Q: What chemical problem does this site on the DUF3634 family protein pose?

A: It mixes charged side chains with small or greasy ones, spread over helices and a glycine-rich tail. An antibody Fv has to cover the nonpolar patches without leaving charges buried and unpaired. The structures and binding effects discussed here all come from prediction, so they are plausible estimates rather than measurements.

Q: Here is the target: MSARLSIWARLAGVRGRIRFRDGSISEARGQLSPGFLAACRDIARLHRVSVGRVDVMGQGRRQHLRFSRDLPAGARQAISNVWTPPPSGGGGGMRAAG

And the starting Fv: VH: EVQLQQSGAELVKPGASVKISCKASGYTFTDFYMNWVKQSRGKSLEWIGYIDPGNGDTNYNQRFKGKATLTVDKSSSTAYIQLNSLTSEDSAVYYCARSLPFLRGVLDYWGQGTSVTVSS VL: DIVMTQTTSSLSASLGDRVTISCRASQDISNYLNWYQQKPDGTVKLLLYYANVLVSGVPSRFSGSGSGTDYSLTISNLEPEDIATYYCQQDKKSPPTFGGGTKLEIK

Folding the sequences together gives this model.
Amino acid sequence: MSARLSIWARLAGVRGRIRFRDGSISEARGQLSPGFLAACRDIARLHRVSVGRVDVMGQGRRQHLRFSRDLPAGARQAISNVWTPPPSGGGGGMRAAG
Amino acid sequence: EVQLQQSGAELVKPGASVKISCKASGYTFTDFYMNWVKQSRGKSLEWIGYIDPGNGDTNYNQRFKGKATLTVDKSSSTAYIQLNSLTSEDSAVYYCARSLPFLRGVLDYWGQGTSVTVSS
Amino acid sequence: DIVMTQTTSSLSASLGDRVTISCRASQDISNYLNWYQQKPDGTVKLLLYYANVLVSGVPSRFSGSGSGTDYSLTISNLEPEDIATYYCQQDKKSPPTFGGGTKLEIK
């Protein structure tokens, strides 16, 4: 069950937010597809992301990702690769074996 | 630190069975899939299959169905591969390799490999 | 199954060189391509996934490129520890399959 974004985040245009801590997700709020969230969790582990944030910004076809500066470049690239903007807001991402 | 420690080399006769262990440490064993990969001398790597340690579900490469059986012991954080009815074609180095729950085809940590030699 | 081909089985290069290792898939794999390094002692390590994403702890002199069916791994400024065999692997379609490997030797 994802928590709702604060009113201030929504007024700033944030539609979804993921925070990372110590190689895992510490916070997931707003509109986030389960597939995108699962992919981000794996990426955080693979890149040993100690701290960082990803925001889903904007509405409709103009939705895009915004990354905190402390998120490693490799993790940003991987998260961007698994992101698909609306209608789904992020697909299954990288293909798994079997 | 993630470690996958495999059991030692096996020298066996044709027709026998062998069971290789892969003991995991440094992470939560049931959160990741365990894969097995075969490397024959002078040949490429072949994916055998994976097992979900959380529930025991397996997924095998069709080429290894009937040859290989994957199991786990959650209490000891150990995965196993059993190879049956061994022939000289089964002589190889066998690796266990961990994959992530969503990025299942990405093998991020590997065991040291276990050599199996089948000779008459 | 998707066949992965590394046409160069062996490469020799000098320290400090830049080398490129090629990998071709029998059908489109949409960047679902991983690279592994196998040292002479048999130790295997993931270098890159999704064609060009470096795993944490892998030196930046390693890079990946390509799309569709054609992919490559580039190693710049070769160092002695780069003596290894390099394998590509697709994970677009089950079963995941590996290339035949490219053995890198330093003169």
């Amino acid at each position: 069950m994802s928590a709702r974004l604060s009113i201030w985040a929504r007024l700033a245009g944030v539609r979804g937010r993921i925070r990372f801590r110590d190689g895992s997700i510490s916070e997931a709020r707003g509109q986030l597809s389960p597939g995108f969230l699962a992919a981000c969790r794996d990426i955080a582990r693979l890149h040993r992301v100690s701290v960082g944030r990803v925001d889903v910004m904007g509405q409709g076809r103009r939705q895009h990702l915004r990354f905190s500066r402390d998120l490693p470049a490799g993790a940003r690239q991987a998260i961007s690769n698994v992101w698909t903007p609306p209608p789904s807001g992020g697909g299954g991402g990288m293909r798994a074996a079997g | 630190e993630v470690q996958l420690q495999q059991s030692g080399a096996e020298l066996v006769k044709p027709g026998a069975s062998v069971k290789i262990s892969c003991k995991a440490s440094g992470y939560t064993f049931t959160d990741f899939y365990m894969n097995w990969v075969k490397q024959s001398r002078g040949k490429s790597l072949e994916w055998i299959g994976y097992i979900d340690p959380g529930n025991g579900d397996t997924n095998y490469n069709q080429r290894f169905k009937g040859k290989a059986t994957l199991t786990v012991d959650k209490s000891s954080s150990t995965a196993y591969i059993q190879l049956n009815s061994l022939t000289s074609e089964d002589s190889a180095v066998y690796y266990c390799a961990r994959s992530l729950p969503f990025l299942r085809g990405v093998l991020d940590y590997w065991g040291q490999g276990t050599s199996v030699t089948v000779s008459s | 199954d998707i066949v992965m081909t590394q046409t160069t089985s062996s490469l020799s290069a000098s320290l400090g060189d830049r080398v490129t290792i090629s990998c071709r898939a029998s059908q489109d794999i949409s960047n679902y391509l991983n690279w592994y390094q196998q040292k002479p002692d048999g130790t295997v390590k993931l270098l890159l996934y999704y064609a060009n994403v470096l795993v944490s702890g892998v030196p930046s002199r390693f890079s990946g490129s390509g799309s569709g069916t054609d992919y490559s791994l580039t190693i710049s400024n070769l160092e002695p520890e780069d003596i290894a065999t390099y394998y590509c692997q697709q994970d677009k379609k089950s079963p995941p399959t590996f290339g035949g490997g490219t053995k890198l030797e330093i003169k």

How do they meet?

A: CDR-H3 lies along the target helix bearing D42, R45 and L46, CDR-L2 reaches the helix around A78, and CDR-L3 meets the tail. Numbering is sequential along each chain. Binder residues carry VH or VL, and unprefixed residues are the target's.

Q: What comes of VH F32L with VL V53I?

A: The design is more likely to bind, by the model, and becomes the current lead. In CDR-H1, leucine rests against R45 as phenylalanine did. In CDR-L2, isoleucine keeps valine's contacts with G74, Q77 and A78, and its extra carbon may fill that shallow surface better. This pair alone cannot separate their contributions.

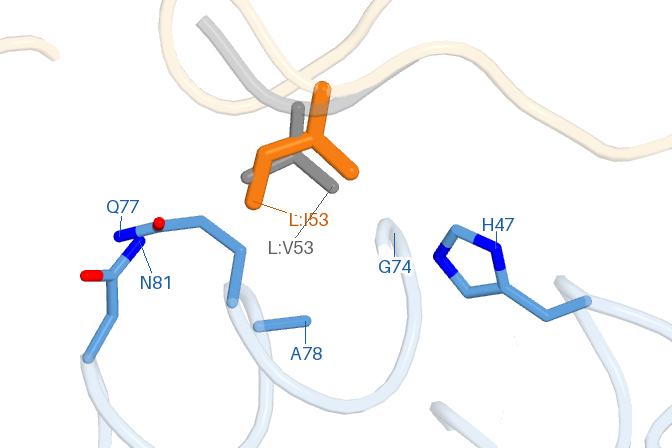
VL V53I near G74, Q77 and A78, with the old side chain gray, the new one orange and target residues blue. The close-ups each come from a single predicted structure, whose polar contacts are dashed; the discussion ignores those that don't recur across predictions.

Q: And VH L32I with VH Y109I?

A: Predicted binding is about the same, so the lead stays. VH I32 still touches R45. At the end of CDR-H3, isoleucine cannot make tyrosine's hydrogen bond to R48, and VH L103 loses hold of D42. A new bond from VL N52 to Q77 may compensate.

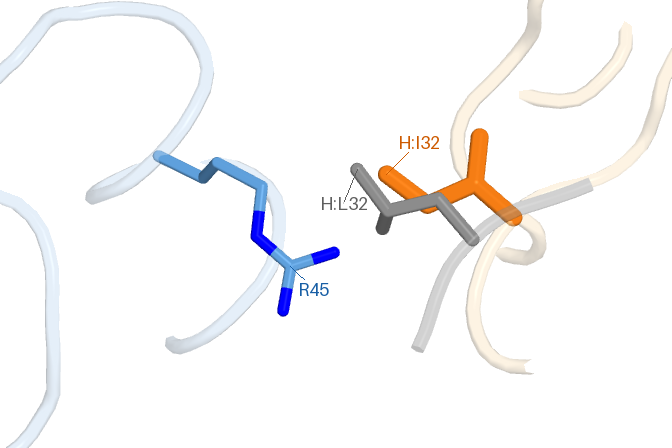
VH L32I beside R45.

Q: What about VH G105W in CDR-H3?

A: The model finds it about as likely to bind, and it is not kept. Glycine only grazes A97, whereas tryptophan leans on G98. Other contacts with G93 and M94 disappear, so the ring seems to trade one grip on the tail for another.

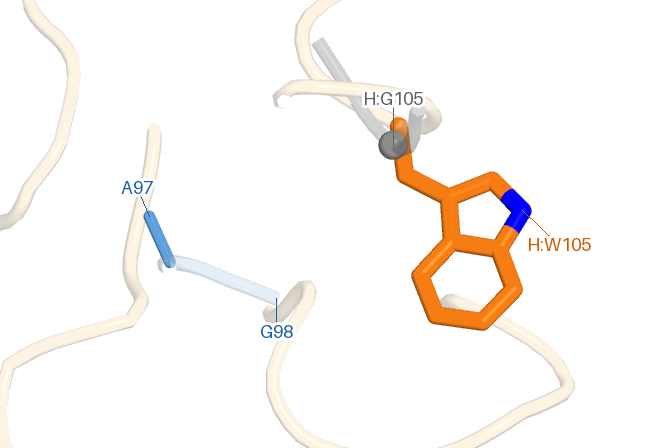
VH G105W near A97 and G98.

Q: How does VH L100E with VL S56T fare?

A: It is far less likely to bind, by the model. VH L100 in CDR-H3 lies against D42 and R45. Glutamate forms a salt bridge with R45 but also brings negative charge close to D42, and VH L103 loses its backbone bond there. In CDR-L2, threonine stays against R48 and bonds to the H47 backbone. Repulsion from D42 is a plausible cause, though neither replacement is isolated.

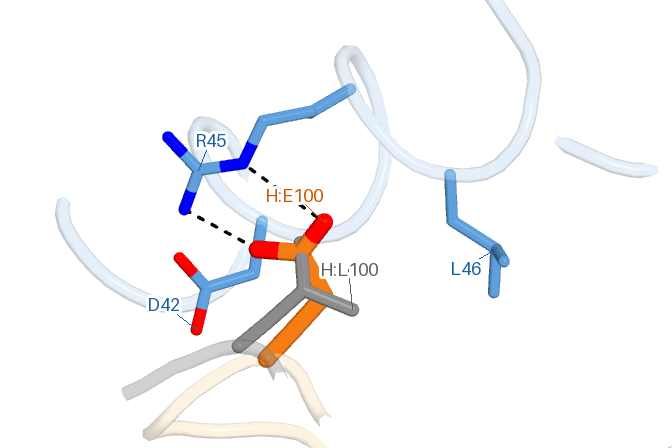
VH L100E among D42, R45 and L46.

Q: And VH L100R with VH F102L?

A: The model rates this much less likely to bind and cannot place the Fv reliably, so new contacts are unknown. Arginine could crowd R45 with like charge, while leucine gives up the CDR-H3 ring that covers G35, A38 and A39.

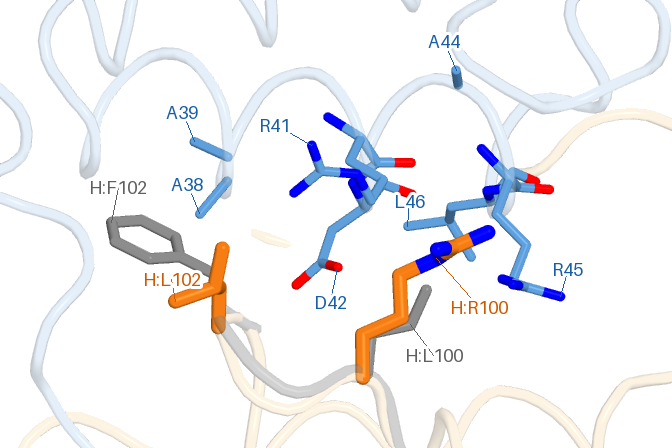
VH L100R and VH F102L near A38, D42 and R45, laid onto the earlier pose.

Q: What happens with VH P101Y and VH F102R?

A: Binding becomes more likely, by the model, and both enter the lead. Proline hardly reaches D42, but tyrosine rests on A38 and makes a backbone hydrogen bond to D42, which suits a residue with the backbone NH that proline lacks. Arginine keeps phenylalanine's contacts with G35, A38 and A39 and its backbone bond to D42, despite lying near the positive R95. The credit belongs to the pair.

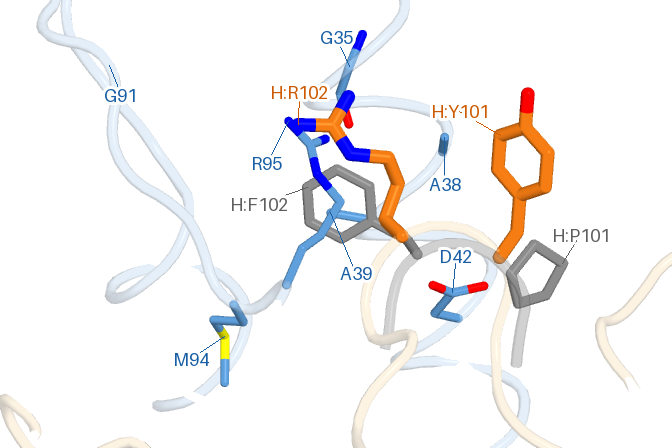
VH P101Y and VH F102R near A38, D42 and R95.

Q: What of VH Y101T with VH R102F?

A: This design is less likely to bind, by the model. Phenylalanine covers the same helical patch and touches R95, but threonine loses both the A38 contact and the bond to D42. Since threonine also has an NH, merely removing proline appears insufficient.

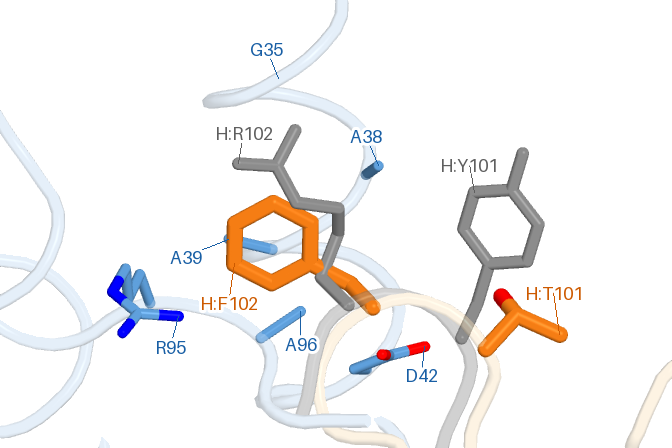
VH Y101T and VH R102F near A38, D42 and R95.

Q: And VL I53T alone?

A: The model makes it far less likely to bind. Isoleucine covers G74, Q77 and A78, while threonine only brushes H47, A78 and N81. The pose shifts, and VL Y49 loses A78. A smaller, polar side chain apparently cannot hold this patch.

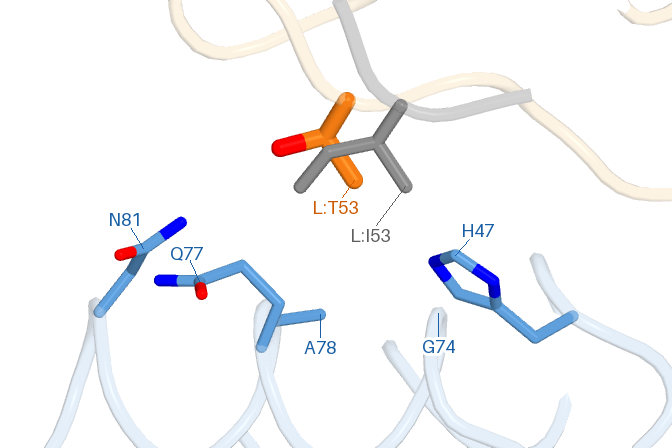
VL I53T near G74, Q77 and A78.

Q: What about VH Y101N with VL I53K?

A: Binding is much less likely, by the model, with no dependable arrangement of the complex. Asparagine removes the ring from A38, and lysine puts a charge where isoleucine covers A78. Either could be responsible.

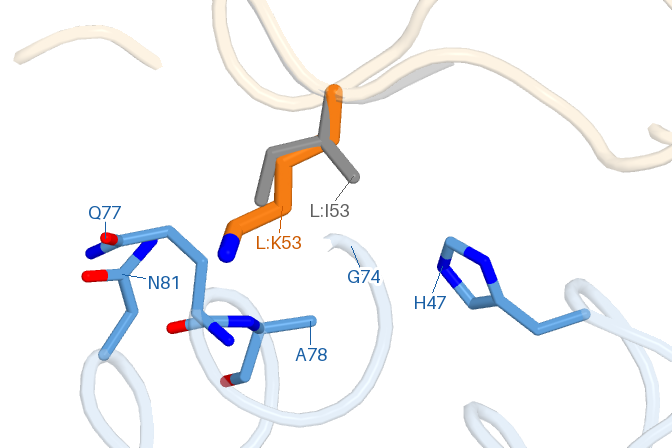
VL I53K near G74, Q77 and A78, laid onto the earlier pose.

Q: What does VL Y32I do in CDR-L1?

A: It is more likely to bind, by the model, and becomes the current lead. Tyrosine by now only skims M94, and isoleucine has no lasting target contact. However, VH R102 gains M94 and VL Y50 gains V82. The benefit looks indirect, perhaps because removing the ring lets neighbours settle.

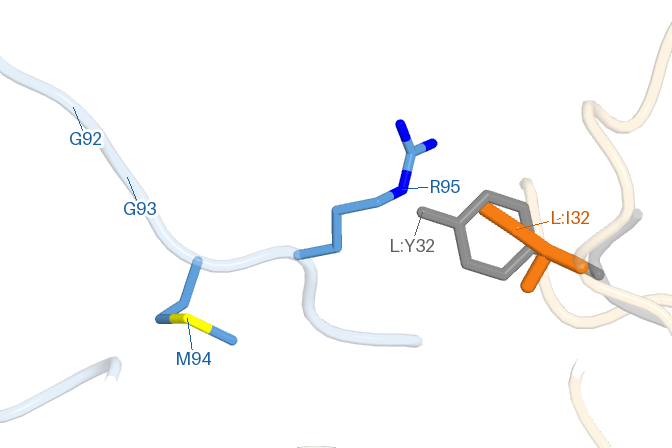
VL Y32I near G93, M94 and R95.

Q: And VL Y50H with VL D91S?

A: By the model, the pair is less likely to bind. VL Y50 in CDR-L2 lies against N81 and V82, and VL D91 in CDR-L3 against A97. Neither replacement keeps a steady contact, probably because both are shorter.

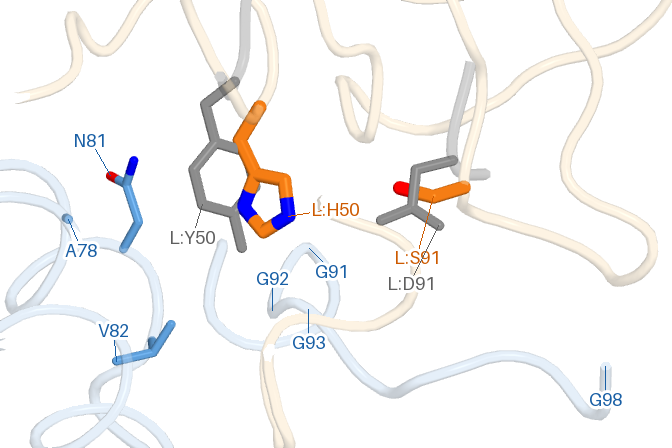
VL Y50H and VL D91S near N81, V82 and G98.

Q: How about VH R102H with VH D108S?

A: The chance of binding falls sharply, by the model, and the placement is uncertain. In the lead, VH R102 spans A38, A39 and M94 and bonds to the M94 backbone, while VH D108 in CDR-H3 touches L46. Shortening both may remove support on either side of the loop.

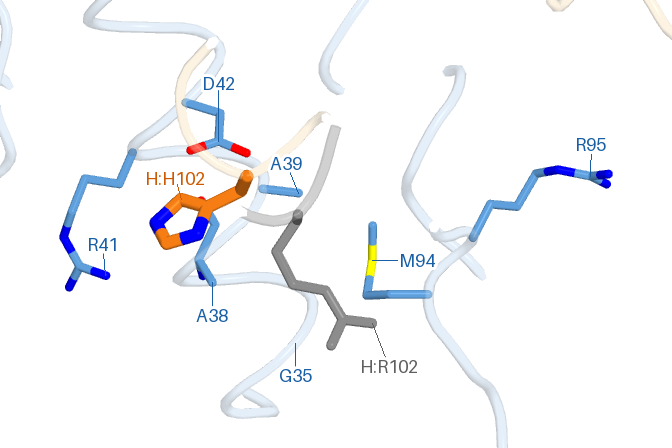
VH R102H near A38, D42 and M94, laid onto the earlier pose.

Q: And VL D91I by itself?

A: It is less likely to bind, by the model. Isoleucine contacts M94 in place of aspartate's A97, and VH R102 loses M94. Although other tail contacts appear, the greasy replacement may displace a more useful one.

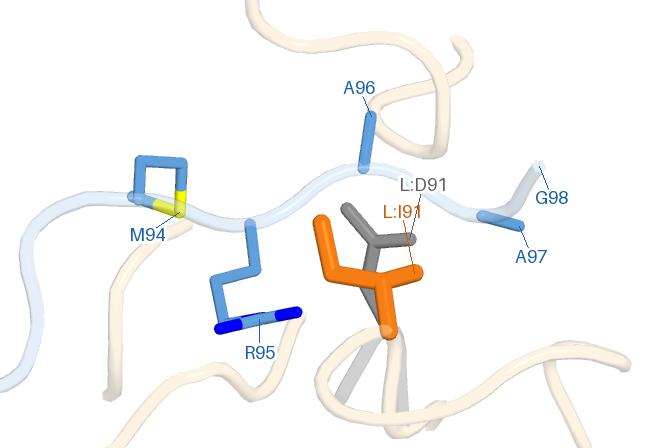
VL D91I near M94 and A97.

Q: What follows from VH G105N with VL Y49H?

A: The model considers binding far less likely and settles on no trustworthy complex. VL Y49, a framework residue, touches L46, H47 and A78 and hydrogen-bonds to H47, a span histidine may be too short for. VH 105 tolerated tryptophan earlier, which points toward the lost tyrosine without proving it.

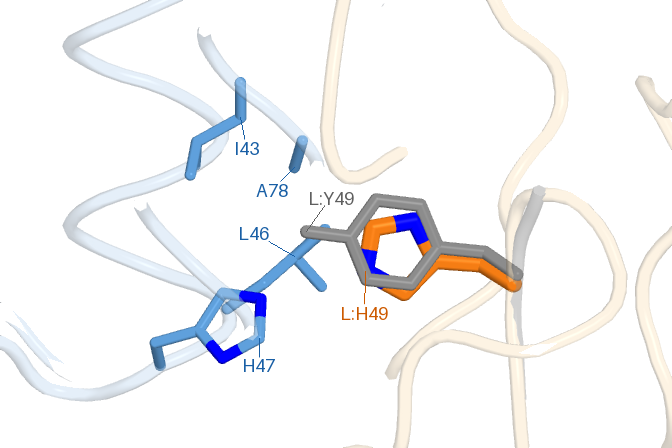
VL Y49H near L46, H47 and A78, laid onto the earlier pose.

Q: And VH L32N with VL I53P?

A: This design is much less likely to bind, by the model, and its position on the target is unresolved. Asparagine replaces a nonpolar contact with R45, while proline offers A78 less reach and may distort CDR-L2.

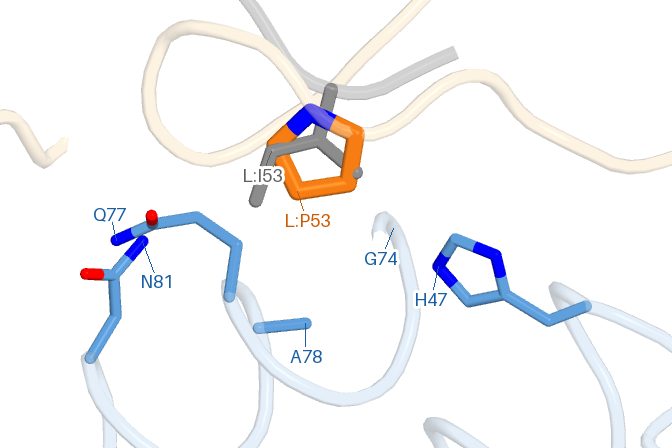
VL I53P near G74, Q77 and A78.

Q: What about VH L100Y with VL Y50R?

A: The model judges it far less likely to bind. Tyrosine keeps leucine's contacts with D42, R45 and L46, and arginine bonds to N81 but gives up V82. VH D31 gains a salt bridge to R45, yet VH V106 loses L46, VH R102 loses M94 and VL I53 loses G74. The new polar bonds apparently do not repay the lost packing.

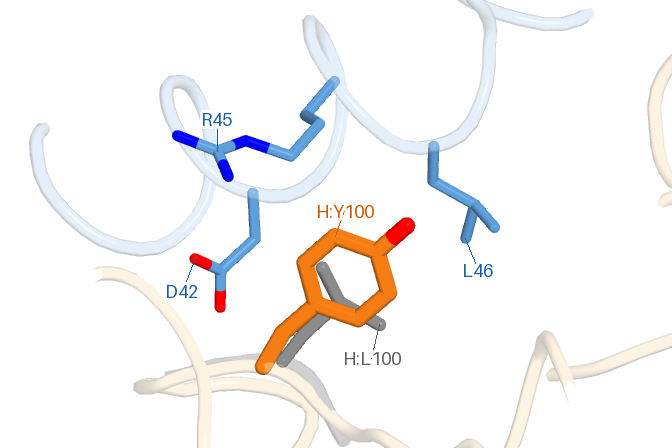
VH L100Y among D42, R45 and L46.

Q: And VH L32F alone?

A: Restoring phenylalanine makes binding less likely, by the model. Both residues touch R45, and VH R98 no longer sits near that like charge, so the contacts do not explain the decline. It does suggest that leucine contributed to the first gain.

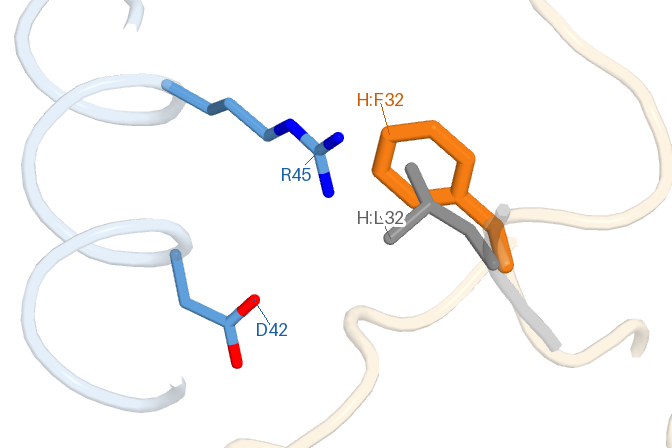
VH L32F near D42 and R45.

Q: Which design comes out best?

A: The one carrying VH F32L, VH P101Y, VH F102R, VL Y32I and VL V53I. It is far more likely to bind than the start, by the model, with a confidently predicted interface.

Its sequence is: VH: EVQLQQSGAELVKPGASVKISCKASGYTFTDLYMNWVKQSRGKSLEWIGYIDPGNGDTNYNQRFKGKATLTVDKSSSTAYIQLNSLTSEDSAVYYCARSLYRLRGVLDYWGQGTSVTVSS VL: DIVMTQTTSSLSASLGDRVTISCRASQDISNILNWYQQKPDGTVKLLLYYANILVSGVPSRFSGSGSGTDYSLTISNLEPEDIATYYCQQDKKSPPTFGGGTKLEIK

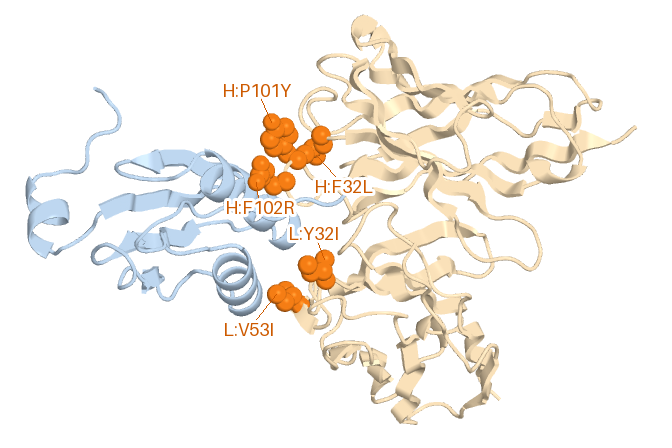
The final complex, with the target pale blue, the binder pale orange and side chains that differ from the start as orange spheres.

Q: What does this target want from a binder?

A: The predictions favor backbone hydrogen bonds from VH 101 to 103 onto D42, with tyrosine at VH 101 against A38 and arginine at VH 102 reaching M94. They favor leucine at VH 32 and VH 100 beside R45, isoleucine at VL 53 over A78, and tyrosines at VL 49 and VL 50, although the evidence for those tyrosines and VH 100 comes from paired replacements. Near the tail, they prefer aspartate at VL 91 and isoleucine over tyrosine at VL 32. They argue against polar residues or proline at VL 53, charge or extra bulk at VH 100, and trading close packing for an extra salt bridge.